A loop tryptophan sits at the centre of this site on a Chytridiomycetes cyclin, where both helices of a 67-residue minibinder meet it. All structures and binding changes described here are computational predictions, not laboratory measurements.

Target sequence: MYPANATPHPSTTCHVPEYFHLAETNDILQLVVDMFNRLIIHNDAIPVTPNNLTRFHSRASPNISINDYLRRIVKYASVEKSVLLLLLIYIDRICERSKLFTISSLTAHRFIITAVTVGSKTISDIYPTNTHFAKVGGISVVELNLLEVEMCTTINWRLAVTVEVLQQYYVNLVRTSSMFAFQTPGTSNSRGSPIIMTNSDTSCISQQPPIQNHQETPISPPPDGVLLHPSVPLPSTLLHKPHQTQ

Starting binder: PEKEFLEYLEELIEELKQTLEIIEELKKMNSPNSKELLKIYKKAAKNIIHEINTLTEVFGKYLYYNG

Predicted structure:
Amino acid sequence: MYPANATPHPSTTCHVPEYFHLAETNDILQLVVDMFNRLIIHNDAIPVTPNNLTRFHSRASPNISINDYLRRIVKYASVEKSVLLLLLIYIDRICERSKLFTISSLTAHRFIITAVTVGSKTISDIYPTNTHFAKVGGISVVELNLLEVEMCTTINWRLAVTVEVLQQYYVNLVRTSSMFAFQTPGTSNSRGSPIIMTNSDTSCISQQPPIQNHQETPISPPPDGVLLHPSVPLPSTLLHKPHQTQ
Amino acid sequence: PEKEFLEYLEELIEELKQTLEIIEELKKMNSPNSKELLKIYKKAAKNIIHEINTLTEVFGKYLYYNG
Repeated sequence: MYPANATPHPSTTCHVPEYFHLAETNDILQLVVDMFNRLIIHNDAIPVTPNNLTRFHSRASPNISINDYLRRIVKYASVEKSVLLLLLIYIDRICERSKLFTISSLTAHRFIITAVTVGSKTISDIYPTNTHFAKVGGISVVELNLLEVEMCTTINWRLAVTVEVLQQYYVNLVRTSSMFAFQTPGTSNSRGSPIIMTNSDTSCISQQPPIQNHQETPISPPPDGVLLHPSVPLPSTLLHKPHQTQ
Repeated sequence: PEKEFLEYLEELIEELKQTLEIIEELKKMNSPNSKELLKIYKKAAKNIIHEINTLTEVFGKYLYYNG
């Protein structure tokens, strides 16, 4: 008989908090890696042409996986959670202005190290030198400098991001993930979500369960096609909040 | 690209100016409420300066490689 195949499987879903600043860096990193891999699978079908060639294109697909590459960068360049989310925001901003640009196996690695460099300079208080970023990214400093210029000119110098936008992208990543789901505080154990082991015998007030307004702007998931750039609705809103409109 | 850079830099400088004016007003009020707001606006000014620094650094590279 086959008793082993009668083993019920508990949920294989990993559970994350509602807010990105409470999430573990490793979970956000995995969410971002998964999104890059999905983009690559979809976009590798698009042929390279003179009209869509960019400085981010390598001559051949690098042998190192996105997972290993991004983990190396996070480890050796001390990349913050916000910068990881910012990678996806920069993809959308570039794609809005350069309709032929895609994240593919030929572009992802050079895009990642460049976006980490620019993003860290923009939102982190302390960040490594370009010599250090280039070493970790496996490219020369001169090439990293040229990539920074390409990125900033293509994004029209709009580098800033608000906490609200970072949170929106985090929520969208979790909602579109097959491996991650939000925790459901206080529920019985119907979850795929394991119960958080919080012995909060008091202050139940500030437990903020799925507190209905932690997310003032619930953003719908990507419509279809899955591609980050057609589905993320935000390029212009990012520029309004810290700066005036217009 | 030089026009877009200048336009955005001017936006950031104007936001910094407005933020610094608010900081000066909050220093004059000297209340518990204004002291908490002062921390918030000082952080905002620092963030604007960080962005200006990044923009100008990369724009210098743009001029070098495109000159």

In the starting design, binder F5 and Y8 on helix 1 and L55, V58 and F59 on helix 2 surround that tryptophan, target W157. Further along helix 2, K61, Y62 and Y65 lie against the target helix carrying N145, L146 and V149. Salt bridges join binder E11 to target R158, binder K43 to target D125, binder E57 to target K121, and binder K61 to target E148. Each variant is made from and compared with the current lead, initially this design.

With L12S/L55W, predicted binding is weaker. Binder L12 on helix 1 has no consistent target contact, whereas L55 rests against target W157 and L159. The variant cannot be placed reliably. Tryptophan may be too bulky at 55, or serine may loosen the binder's fold, but the two effects are not separated.

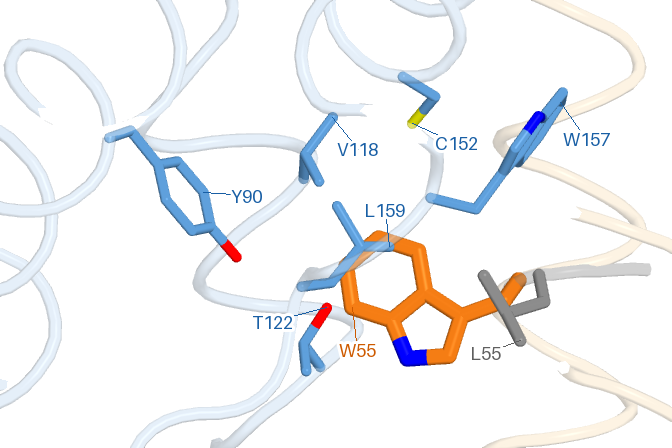
L55W laid onto the earlier pose, with the old side chain in gray, the new one in orange, and target residues including W157 and L159 in blue. The close-ups each come from a single predicted structure, whose polar contacts are dashed; some don't hold up in repeat predictions, and the text doesn't count them.

E57Y, on helix 2, scores below the current lead. The glutamate lies along target K121 and pairs with its charge, despite the acidic target E148 nearby. Tyrosine cannot form that salt bridge, a plausible cost, although the variant's pose is too uncertain to show its contacts.

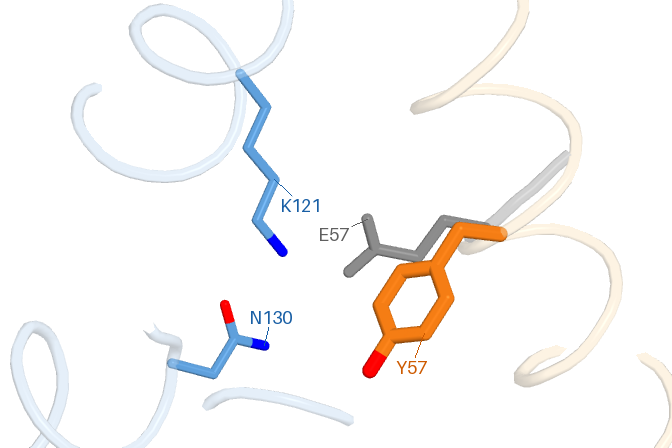
E57Y with target K121 and N130.

F5S/E51N is less likely to bind, by the model. In the lead, binder F5 presses on target W157, and E51 on helix 2 hydrogen bonds to the backbone of target A160. Both replacements are shorter and may fall out of reach of these partners. No dependable pose emerges, and either substitution could be responsible.

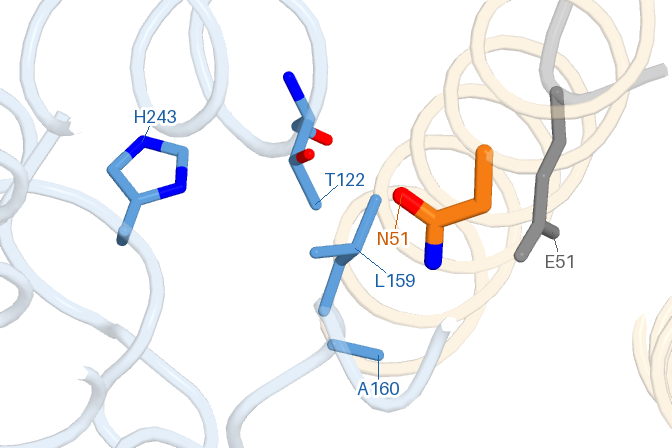
E51N with target T122, L159 and A160.

The modelled interaction gets much stronger with Y8R. Like the tyrosine, this helix 1 arginine lies against target W157 and R158, even though it shares the latter's charge. The binder shifts, and its E4 gains a salt bridge to target R97, while its E51 loses the hydrogen bond to target A160 and its Y62 leaves target T153. Arginine's flexible chain and flat guanidinium group may preserve the packing while allowing a better overall fit. Y8R is carried forward.

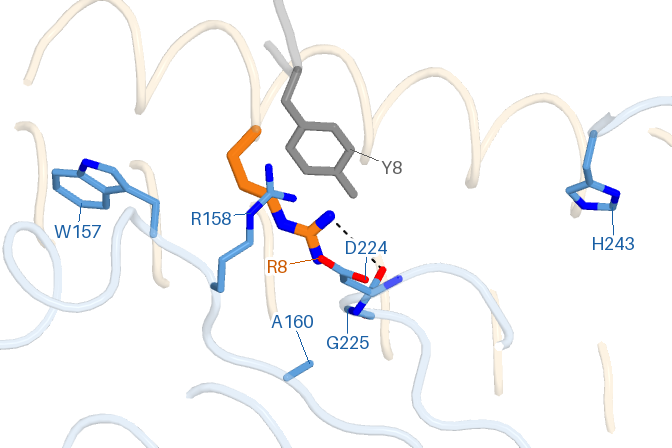
Y8R with target W157, R158 and A160.

K46R/E57W, both on helix 2, is predicted to destabilize the complex. Binder K46 only grazes target D125, and arginine there finds no lasting partner. Tryptophan at 57 gives up the packing and salt bridge with target K121 for a marginal contact with target Y127, and binder E51 moves off target T122. Together with E57Y, this suggests that the lost charge pair contributes.

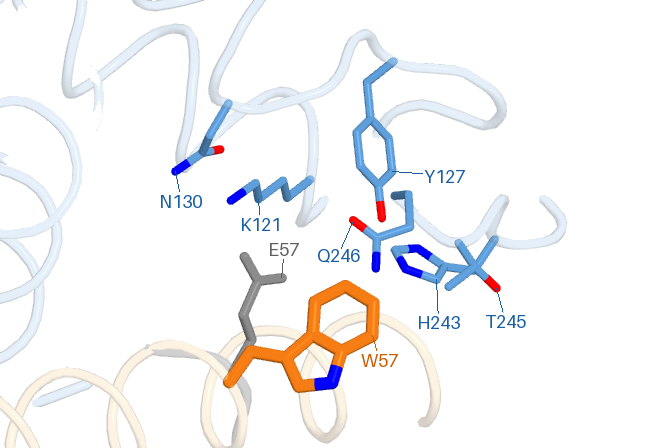
E57W with target K121, Y127 and N130.

For K46H/Y62A, predicted binding is weaker. Histidine loses the faint contact with target D125, while alanine, late in helix 2, still touches target V149 as the tyrosine does. In the altered pose, binder H50 gains a hydrogen bond to the backbone of target K121. Alanine probably buries less surface, but the contacts do not clearly explain the decline.

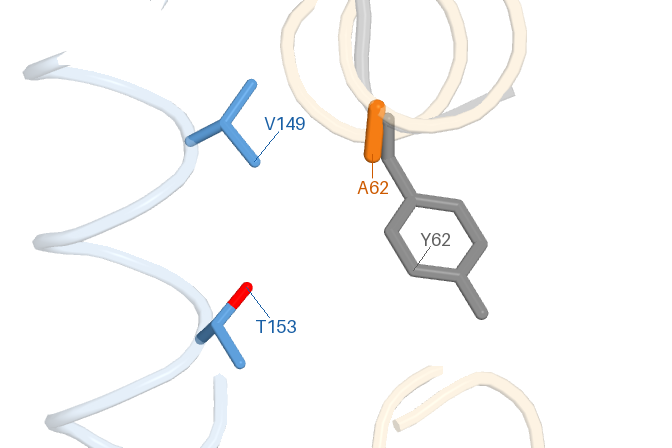
Y62A with target V149 and T153.

K61Y/Y65L, near the end of helix 2, scores far below the current lead. Tyrosine at 61 rests on target N145 and V149 but lacks the lysine's hydrogen bond to N145 and salt bridge to target E148. Binder Y65 covers target V142, N145 and L146 and hydrogen bonds to N145, whereas leucine reaches only L146. Both positions lose polar contacts, so this variant alone cannot apportion the effect.

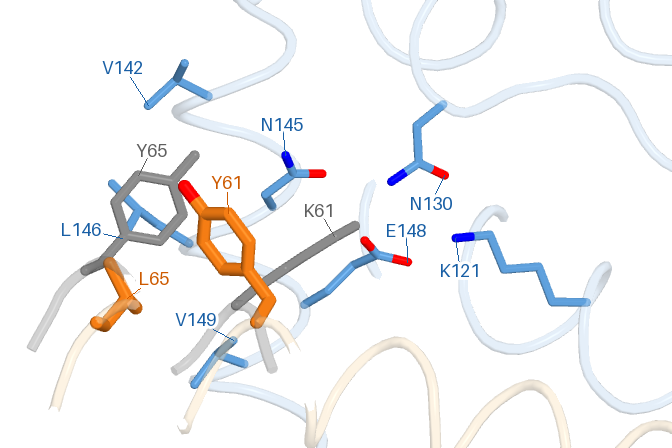
K61Y/Y65L with target V142, N145, L146, E148 and V149.

By the model, E11S/L37W is much less likely to bind. Serine on helix 1 removes the charge that pairs with target R158. Binder L37 on helix 2 has no regular target partner, so a tryptophan there might instead disturb the binder's own packing. With no reliable pose for the variant, both explanations remain open.

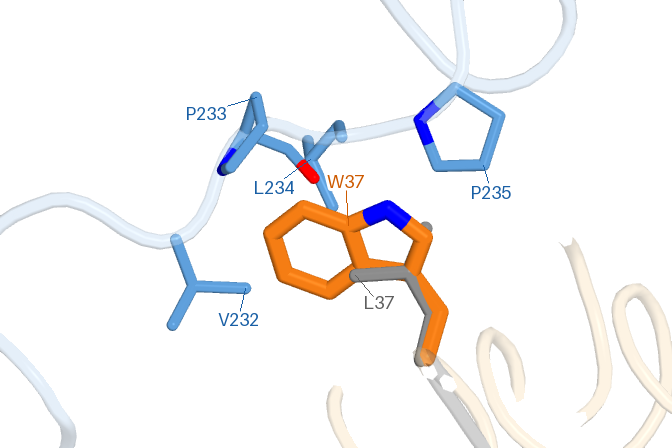
L37W laid onto the earlier pose, with target V232, P233, L234 and P235.

E51M weakens the modelled interaction. Methionine keeps the glutamate's contacts with target T122 and A160, but the binder moves and its E11 loses the salt bridge to target R158. The cost may therefore arise on helix 1, away from the substitution on helix 2.

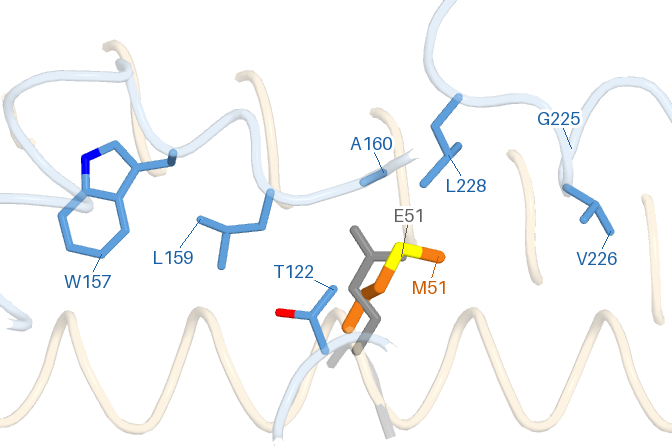
E51M with target T122, L159 and A160.

F5N is predicted to destabilize the complex greatly. The phenylalanine on helix 1 lies against target W157, and with asparagine the binder has no well-defined placement. A small polar amide is presumably a poor partner for the indole ring, which agrees with the result for F5S/E51N.

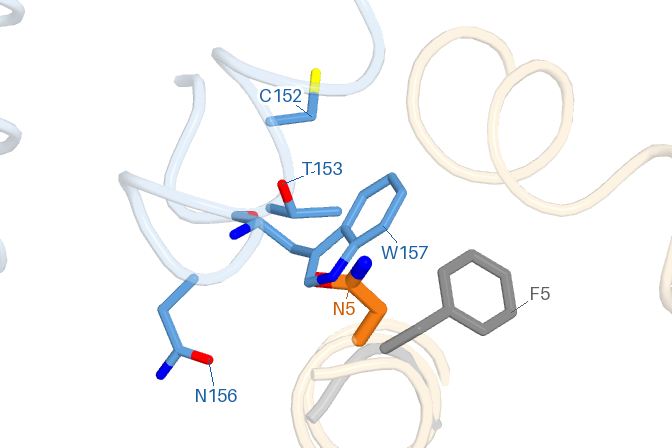
F5N laid onto the earlier pose, with target C152, T153, N156 and W157.

With N47L/L55I, both on helix 2, predicted binding is stronger. Binder N47 only brushes target T122, whereas leucine settles against target I123, a suitably nonpolar partner. Isoleucine at 55 retains the contacts with target W157 and L159. As the pose adjusts, binder R8 hydrogen bonds to the backbone of target W157, and binder E51 both contacts target L159 and bonds to its backbone. The gain may come from either substitution or both, and both join Y8R in the current lead.

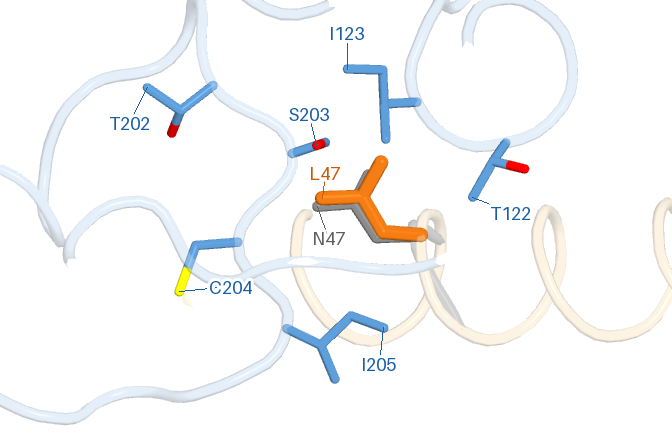
N47L with target T122 and I123, the old binder laid onto the new pose.

P1E, in the loop at the binder's N terminus, scores far below the current lead. Proline and glutamate alike make only glancing contact with target W157. The pose changes, but the contacts do not account for so large an effect.

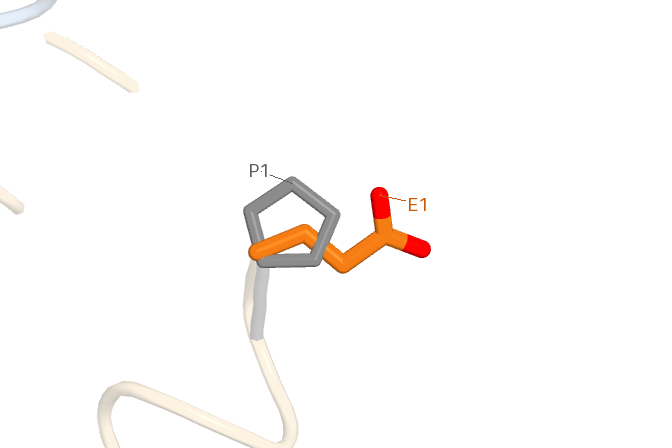
P1E, the old binder laid onto the new pose, with no target residue close enough to draw.

The modelled interaction gets much weaker with E57K. Reversing this helix 2 charge replaces the salt bridge to target K121 with a hydrogen bond to target Y127. The repositioned binder gains a bond from its H50 to the backbone of target T122, but its E4, K46 and L47 lose their contacts with target N156, D125 and I123, respectively. Repulsion from target K121 may drive the movement.

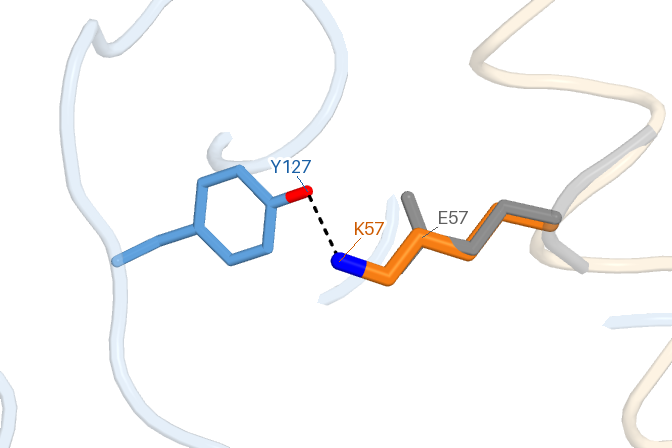
E57K with target Y127, the old binder laid onto the new pose.

L47Y/Y65L makes binding less likely in the model. Tyrosine at 47 contacts target L227 instead of I123, perhaps because the ring fits poorly in the leucine's place. Leucine at 65 again keeps only target L146, giving up V142 and the packing and hydrogen bond with N145. Either loss along helix 2 could matter.

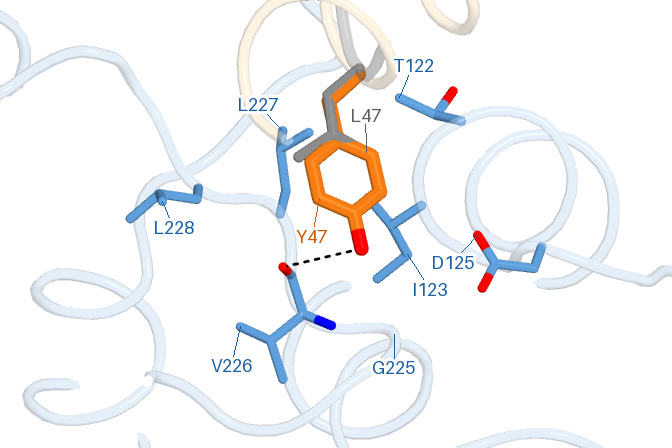
L47Y with target I123 and L227, the old binder laid onto the new pose.

K61Y alone leaves predicted binding about the same. The tyrosine still lies against target N145, and exchanges the lysine's bonds to N145 and E148 for a hydrogen bond to target N130. It also removes a positive charge near target K121, whose backbone now bonds to binder H50. These changes may balance, and the lead keeps K61. The result points to Y65L as the costlier part of K61Y/Y65L, although that variant comes from a different lead.

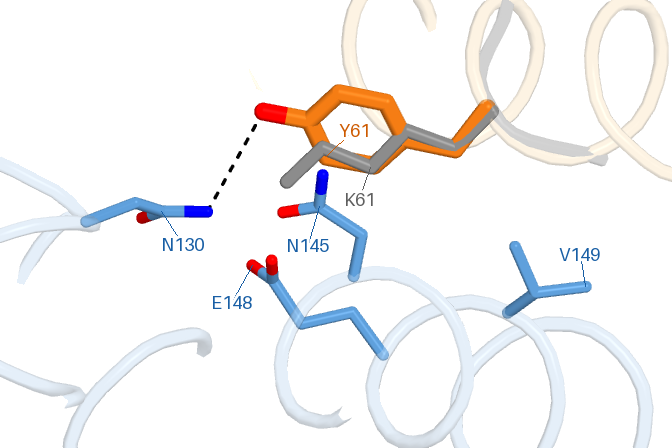
K61Y with target N130, N145 and E148, the old binder laid onto the new pose.

L47H is predicted to destabilize the complex. Where leucine on helix 2 sits against target I123, histidine only skims target T122 and I123 in a shifted pose. The polar ring appears less suited to this aliphatic surface.

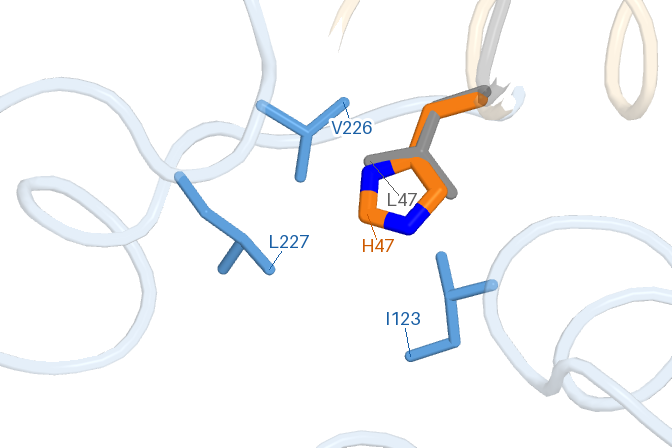
L47H with target I123, V226 and L227, the old binder laid onto the new pose.

The best design of the series is Y8R/N47L/L55I, which scores far above the start and has a confidently predicted interface.

Final binder: PEKEFLERLEELIEELKQTLEIIEELKKMNSPNSKELLKIYKKAAKLIIHEINTITEVFGKYLYYNG

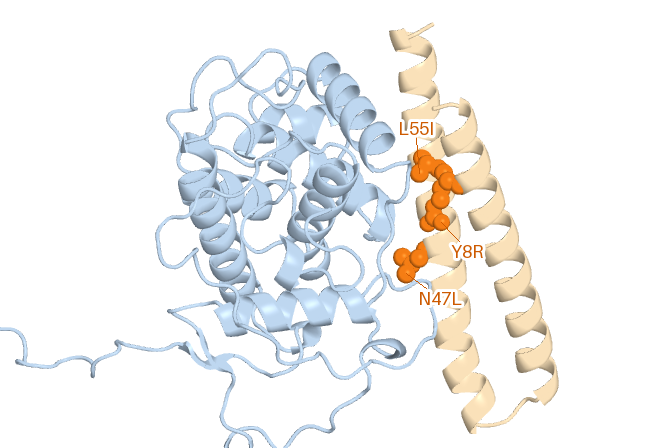
The final complex, with the target in pale blue, the binder in pale orange, and the Y8R, N47L and L55I side chains as orange spheres.

The predictions favor a binder that surrounds target W157 with nonpolar side chains, here F5, I55, V58 and F59. Phenylalanine is preferred to a small polar residue at binder position 5, and arginine to tyrosine at 8, despite the neighbouring target R158. Leucine and isoleucine both fit at 55. At 47, leucine reaches target I123 better than asparagine, histidine or tyrosine does.

Around this core, the predictions favor glutamate at binder position 57, opposite target K121, and at 51, beside the backbone of target L159 and A160. Binder E11, paired with target R158, and binder Y65, spanning target V142, N145 and L146, also appear worth keeping, though that evidence comes from double substitutions. Binder position 61 accepts lysine or tyrosine. The changes to avoid are a positive or aromatic residue at 57, a small polar one at 5, histidine at 47, methionine at 51 and possibly tryptophan at 55. Glutamate in place of binder P1 is also strongly disfavored, for reasons the modelled contacts do not reveal.